Designing a minibinder for a Vibrio type III chaperone

Let's begin with an isoleucine. It sits on a strand of our target, a type III chaperone from Vibrio, and offers its greasy side chain to a binder, while acidic residues lie around the edges of the site. Facing it is a helical minibinder of 63 residues. The structures and outcomes here are all computed, with each verdict coming from a prediction rather than an experiment.

Here is the target: MVNGFISTLLNDFAKRCQIETLEFDEEGCCRLIIDNEVAITLRTNEEKLTLIGLISGEKPHPDVYFQHMKAALTKDEPYVCWDEDAGYIGFIHIHQTMLTETYFETSIAQFVDWLKLSASPQEQAMQEQTQTIDAAQFATLRV

And here is the starting binder: NEEILYAIQEAKEAFVKEKGGKASLQSFLSNMYFDKEARRELKKKFSLKEIKDGLRLFGRLQQ

Folding the sequences together gives this model.
């Protein structure tokens, strides 16, 4: 069931970014490509928003996976998972009681930045430079 | 790799043709990133990493 409060936050977010209206589908999903390159899914139910994003199409080395899971437990970073079809993904759950317009937007921006930093070394170097530009673009450009 | 970019361009042209010539870049990229069936033909020749990396570069070059 799609959450009306979270749907309002998504619609307002789209308006602030001066893009076409964004909506959750019947499954509670909204799938976004940020800056033509960063793939994320927003998923909602009655109580929460989940951010899901692609880190890499490459299966992580066990040590990399372990370090990401350790960071999730000790540093409040996104959780990670490998799926043969989706790739190496990151995700975070946000209960609706934490959500404001600011928290919604900030959480997405921080999640996108984290995804870029967690990518391959070559992509990470490019995304670090793009991240500086993308943070400004994220605040003003369509999702 | 130029080979993956050519393959992605061919996939985009097929996608646009299937949608009657009115498909956006955003809709094509979304289809390729989120639907494993959309990637099926590319997966016969390219790894998931190559496809995802190729899509990122393709998107940048289209800006």
């Amino acid at each position: 069931m799609v959450n009306g409060f979270i749907s309002t936050l998504l619609n307002d977010f789209a308006k602030r970014c001066q893009i076409e209206t964004l909506e959750f589908d019947e499954e509670g999903c909204c799938r976004l490509i940020i800056d033509n390159e960063v793939a994320i899914t927003l998923r909602t139910n009655e109580e929460k928003l989940t951010l899901i994003g692609l880190i890499s199409g490459e299966k992580p080395h066990p040590d990399v996976y372990f370090q990401h899971m350790k960071a999730a437990l000790t540093k409040d970073e996104p959780y990670v998972c490998w799926d043969e079809d989706a790739g190496y993904i990151g995700f975070i759950h946000i209960h609706q009681t934490m959500l404001t317009e600011t928290y919604f937007e900030t959480s997405i921006a921080q999640f996108v930045d984290w995804l870029k930093l967690s990518a391959s070394p070559q992509e990470q170097a490019m995304q670090e430079q793009t991240q500086t530009i993308d943070a400004a673009q994220f605040a003003t450009l369509r999702v | 790799n130029e080979e993956i970019l050519y393959a992605i361009q061919e996939a985009k042209e097929a996608f646009v043709k299937e949608k009657g010539g009115k498909a956006s870049l955003q809709s094509f990229l979304s289809n390729m990133y989120f639907d494993k069936e959309a990637r099926r033909e590319l997966k016969k020749k390219f790894s998931l990493k190559e496809i995802k990396d190729g899509l990122r570069l393709f998107g940048r070059l289209q800006q």

That isoleucine is the target's I33. The binder's helix 2 surrounds it with Q26, L29, Y33 and F34. Helix 3 reaches target D85, and helix 4 runs past target E37, L54, G57 and E58. Both chains have a residue 33, so I'll always flag the target's residues; all others are the binder's. Each trial is built on, and compared with, the best binder so far, which I'll call the working design.

Trial 1 is Y33→F, in helix 2, and it is predicted to impair binding. The tyrosine lies against target I33, A39 and L54 and hydrogen bonds to the backbone of target E37. Phenylalanine keeps the ring but lacks the hydroxyl, and the variant cannot be placed on the target with confidence. That bond may matter in this starting sequence.

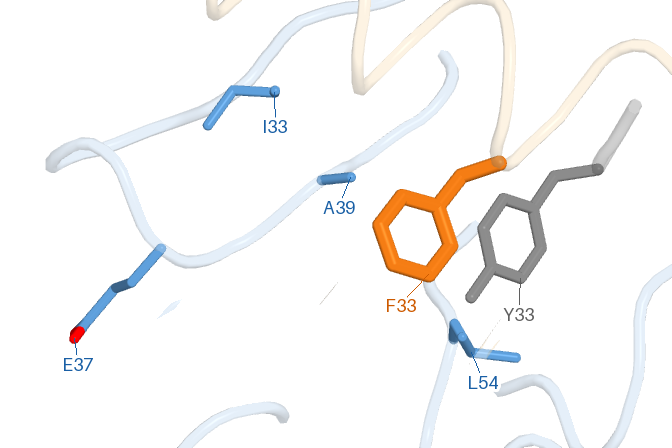
Binder Y33→F beside target I33, E37, A39 and L54, with the old side chain gray, the new one orange and the target's residues blue. Only one of the repeated predictions is pictured each time, with dashes for its possible hydrogen bonds; the description keeps to bonds found in a majority of the models.

Trial 2 pairs K49→L with R60→A, both in helix 4, and comes out behind in the prediction. K49 forms a salt bridge with target E58, and R60 with target E37. Neither replacement is charged, and no reliable complex emerges. Lost electrostatic attraction is a plausible cause, though we can't divide the blame.

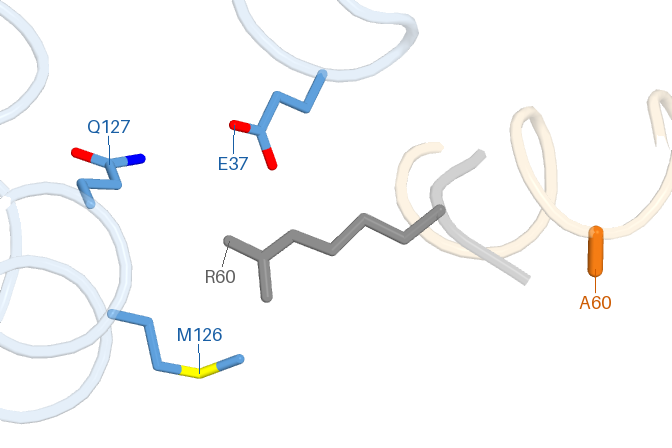
Binder R60→A, overlaid on the earlier pose, with target E37, M126 and Q127.

In trial 3 we have F34→L and R60→M, and predicted binding is weaker. The ring of F34 spreads over target R31, L32, I33, A39 and I40, a strand surface that the smaller leucine may cover less well. Methionine is long, like arginine, but has no charge to offer target E37. Where this variant would sit is uncertain.

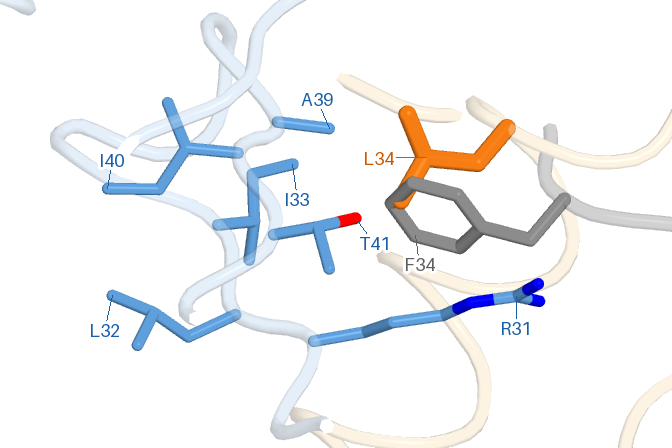
Binder F34→L among target R31, L32, I33, A39, I40 and T41.

Trial 4, Q26→Y with K49→N, is predicted to be damaging. Q26 rests on target I33, where a bulky ring may be hard to accommodate, and a short, neutral asparagine cannot keep the salt bridge to target E58. Without a trustworthy model of the new complex, either explanation remains open.

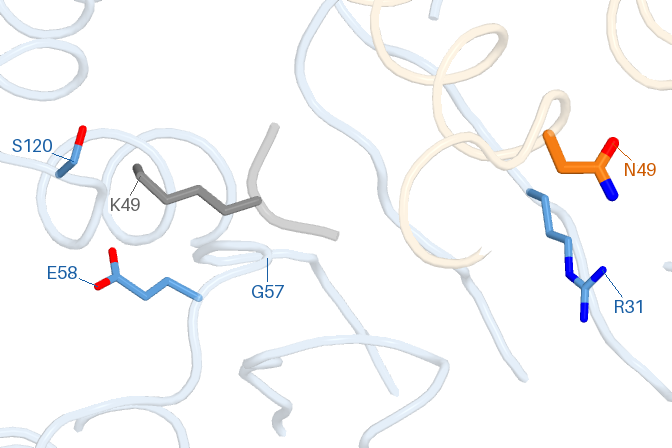
Binder K49→N, overlaid on the earlier pose, near target G57 and E58.

Trial 5 combines L29→V and R56→L, and the pair is predicted to impair binding. L29 touches target I33 and N36, while R56 leans on target E37 and hydrogen bonds to the backbone of target I55. Valine has less reach, and leucine's side chain cannot donate a hydrogen bond. The variant finds no convincing placement.

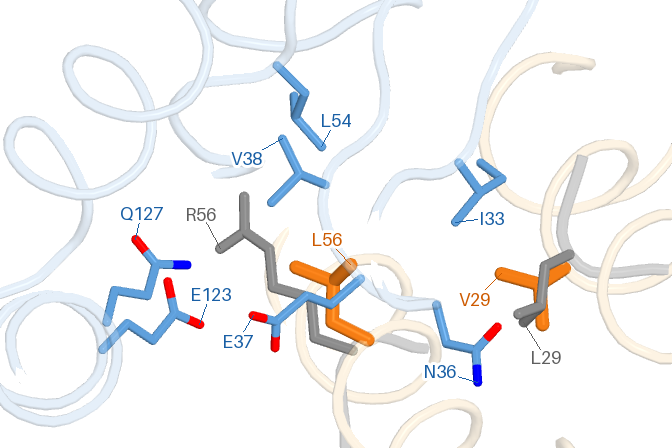
Binder R56→L and L29→V, overlaid on the earlier pose, with target I33, N36, E37 and L54.

With Q26→L and K49→E, trial 6 falls behind in the prediction, again without a dependable structure. Leucine removes a polar amide beside target I33. Glutamate reverses the charge facing target E58, so attraction there could become repulsion.

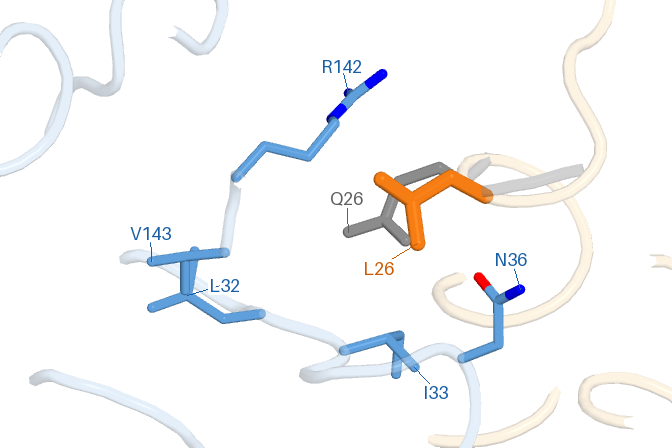
Binder Q26→L, overlaid on the earlier pose, near target L32, I33 and N36.

Trial 7 is a single mutation in helix 2, S30→H, and predicted binding weakens. The serine only grazes target R31 and I33, so lost contacts hardly explain this. Perhaps a rigid ring fits poorly against the strand, but the new complex is too uncertain to tell.

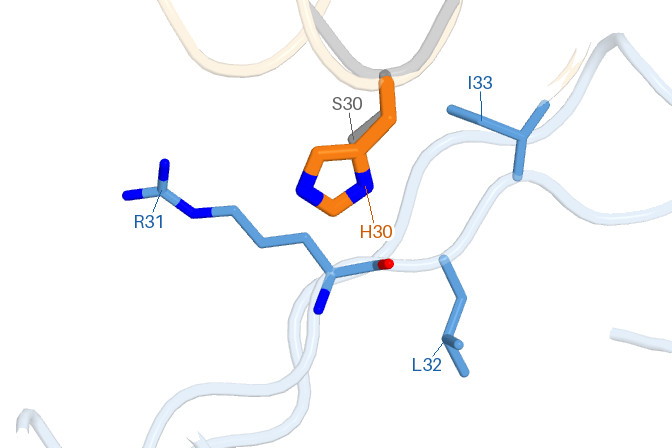
Binder S30→H, overlaid on the earlier pose, beside target R31, L32 and I33.

Trial 8 brings Y33→L and L48→N, which together are predicted to be damaging. Position 33 gives up both its ring over target I33, A39 and L54 and its bond to target E37. Position 48, against target G57, turns polar. Either change could loosen the packing, and no clear binding arrangement appears.

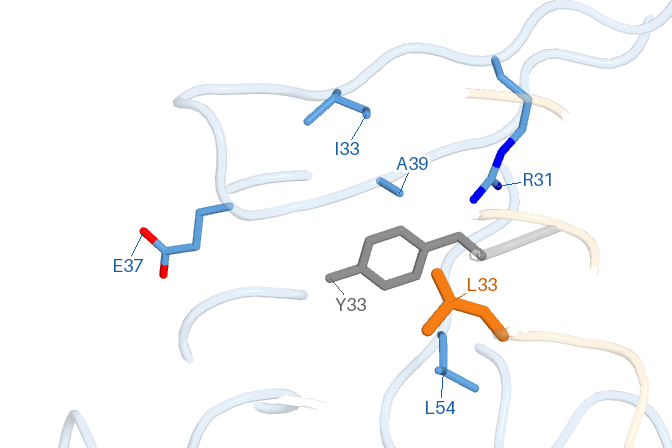
Binder Y33→L with target R31, I33, E37, A39 and L54.

Trial 9 brings K12→Y and R60→K, and it comes out ahead in the prediction. Position 12, in helix 1, has no lasting contact with the target before or after. Lysine at 60 keeps the positive charge, and with it the packing and salt bridge to target E37. So the contacts don't explain the gain, and we can't assign it to either mutation. Both enter the working design.

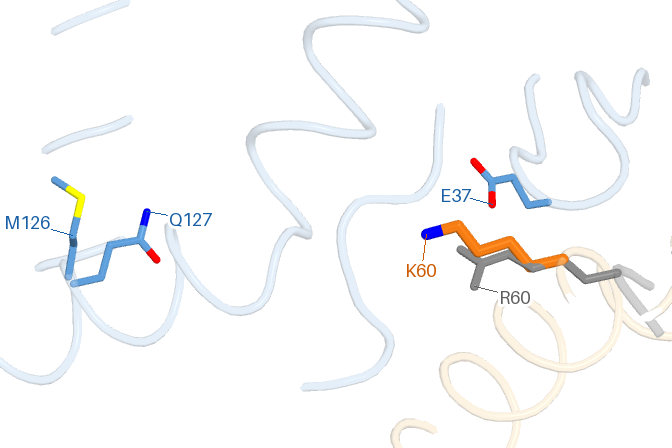
Binder R60→K with target E37, M126 and Q127.

Trial 10 repeats Y33→F on this new background, where it is predicted to be tolerated, with binding about unchanged. The ring still covers target I33, A39 and L54, but its hydrogen bond to the backbone of target E37 is gone. R56 now bonds to that backbone and touches target L54, and F34 picks up contact with target L32, which may compensate. Compare trial 1: the same mutation can fare differently as the sequence around it changes. The working design keeps Y33.

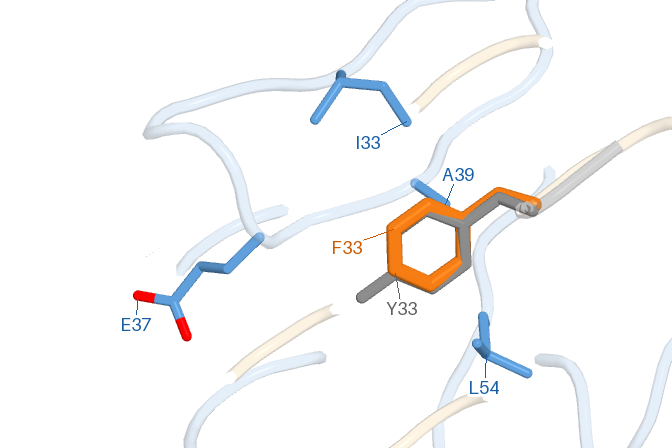
Binder Y33→F facing target I33, E37, A39 and L54.

In trial 11, L29→K and K36→Q make predicted binding far weaker. The first puts a charge where leucine lay against target I33 and N36, and burying a charge is usually costly. The second removes the salt bridge from helix 3 to target D85. Either or both may be why the binder has no well-defined position.

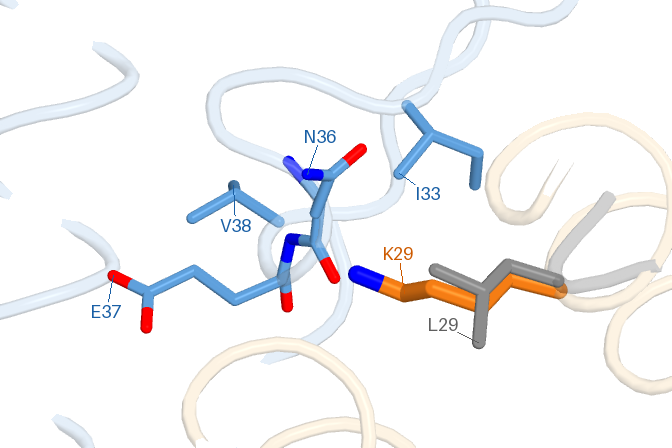
Binder L29→K, overlaid on the earlier pose, near target I33, N36, E37 and V38.

Trial 12, Q26→Y with K49→Y, lands far behind in the prediction. In the working design, Q26 both touches target I33 and hydrogen bonds to its backbone, while K49 pairs with target E58. Tyrosine supplies neither the amide nor the charge, and no reliable structure shows what the rings do instead.

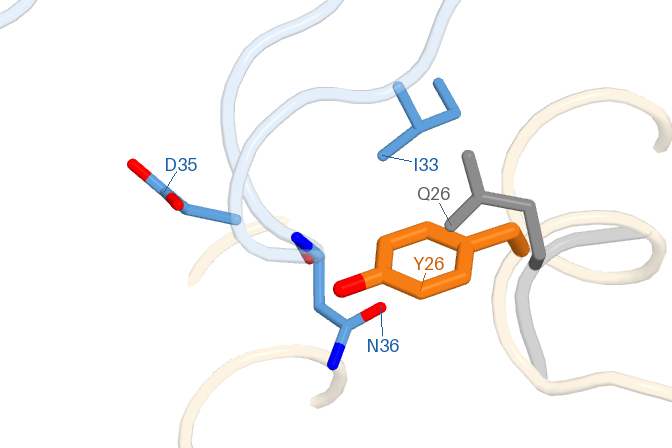
Binder Q26→Y, overlaid on the earlier pose, with target I33, D35 and N36.

Trial 13 joins S30→Q to Y33→F and is predicted to be advantageous. Where serine only brushed target I33, the longer glutamine lies against it and hydrogen bonds to the backbone of target R31. F33 behaves as in trial 10, with the same added contacts from F34 and R56. Since Y33→F alone was neutral on this background, the glutamine probably supplies the gain. Its flexible amide may suit the strand in a way that histidine's ring does not. Both mutations are carried into the working design.

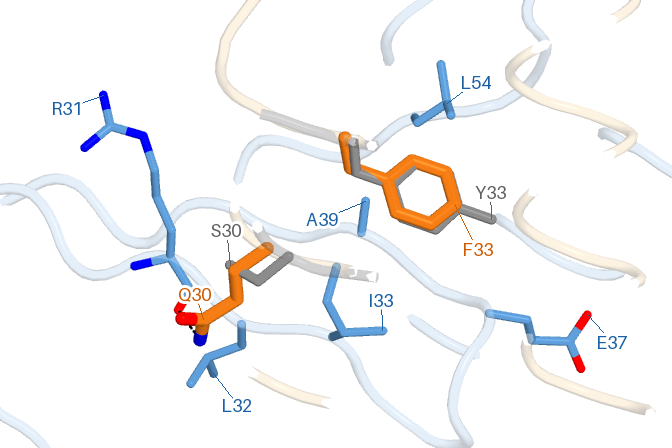
Binder Y33→F and S30→Q with target R31, L32, I33, E37, A39 and L54.

Trial 14 is G59→A, in helix 4, and it is predicted to impair binding severely. The glycine's backbone hydrogen bonds to target N36, so the helix comes very close to the target's loop. With alanine, the prediction no longer settles on a complex. My inference is that even a methyl group is too much here.

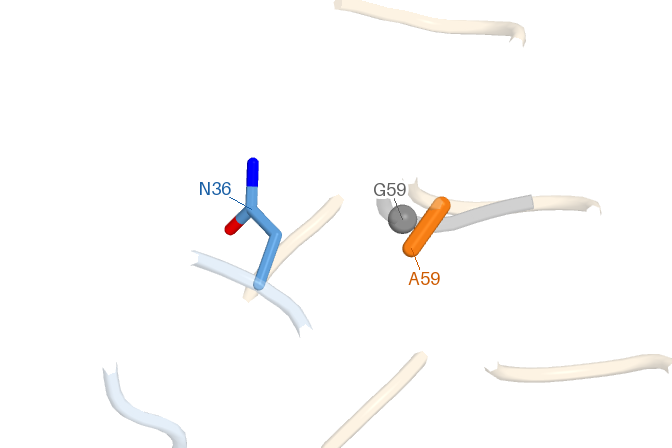
Binder G59→A next to target N36.

Trial 15 combines G59→A with Q63→N, and predicted binding is much weaker. Q63, at the end of the chain, bonds to the backbone of target D35 and touches target N36. Asparagine is shorter and might not reach, but the placement is unreliable, and G59→A already causes a large loss by itself.

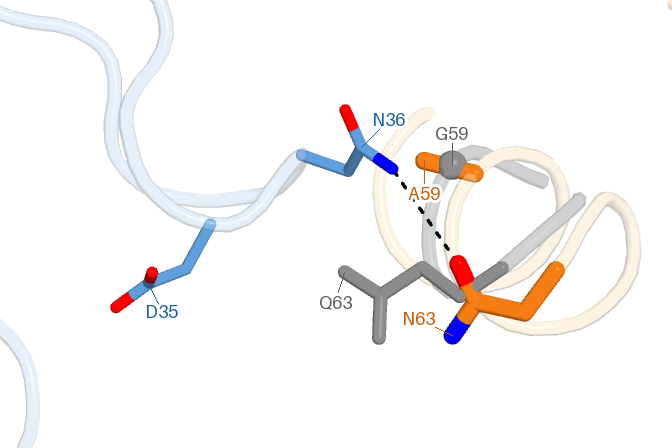
Binder Q63→N and G59→A beside target D35 and N36.

Trial 16, F34→Y, is predicted to be highly damaging. Adding a hydroxyl to the ring that covers target R31, L32, I33, A39 and I40 leaves no credible complex. The spot may lack either room or a partner for that polar group. Together with the leucine in trial 3, which came with another mutation, this suggests a close fit to phenylalanine.

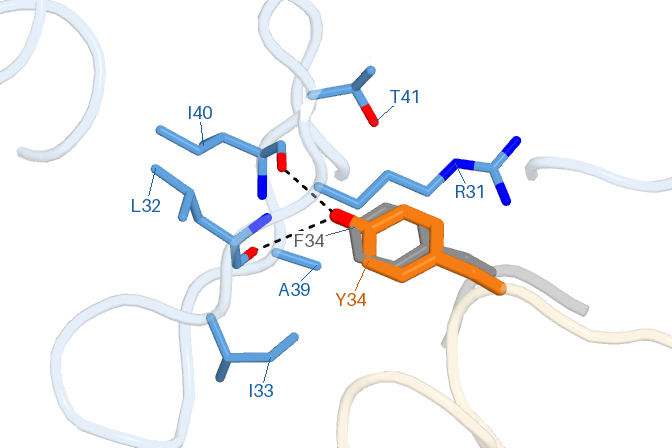
Binder F34→Y among target R31, L32, I33, A39, I40 and T41.

Trial 17 is K52→Y, in helix 4, and it is predicted to improve binding greatly. The lysine lies along target L54 and G57 and hydrogen bonds to the backbone of target A86. Tyrosine does all of that and also presses against target A86. Elsewhere, K49 gains contact with target G57, while K60 loses its packing on target E37 but keeps the salt bridge. A broad ring with a polar tip probably fills this space better than a thin, flexible chain. The working design takes Y52.

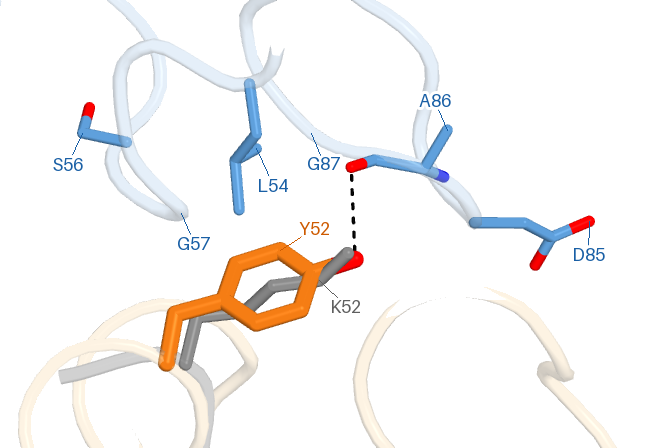
Binder K52→Y with target L54, S56, G57, D85, A86 and G87.

That gives us the best design overall, which carries K12→Y, S30→Q, Y33→F, K52→Y and R60→K. Its interface is modelled with confidence, and it comes out far ahead of the start in the prediction.

Here is its sequence: NEEILYAIQEAYEAFVKEKGGKASLQSFLQNMFFDKEARRELKKKFSLKEIYDGLRLFGKLQQ

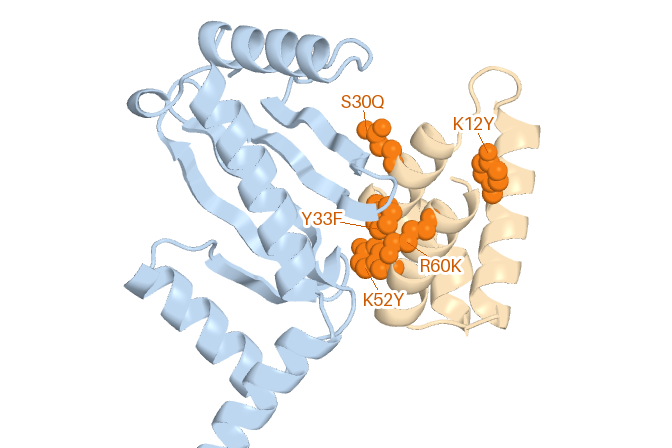
The whole final complex, with the target pale blue, the binder pale orange and the side chains that differ from the start as orange spheres.

So what does this target want? The predictions favor a hydrophobic center on helix 2, covering target I33 and its neighbors: leucine at 29, an aromatic ring at 33 and phenylalanine at 34. Beside these they favor glutamines at 26 and 30, which hydrogen bond to the backbone of the target's strand. On helix 4 they favor tyrosine at 52, spanning target L54, G57 and A86, an arginine at 56 that bonds to the target's backbone, and glycine at 59 beside target N36.

Around the rim, the predictions favor positive side chains at 36, 49 and 60, facing target D85, E58 and E37, although these positions, like 26, 29 and 56, were changed only in paired mutations. They suggest caution with a charge at 29, a ring at 26 or a loss of positive charge at the rim. The clearest things to avoid, because single mutations show them, are histidine at 30, a hydroxyl on the ring at 34, and even a methyl group at 59.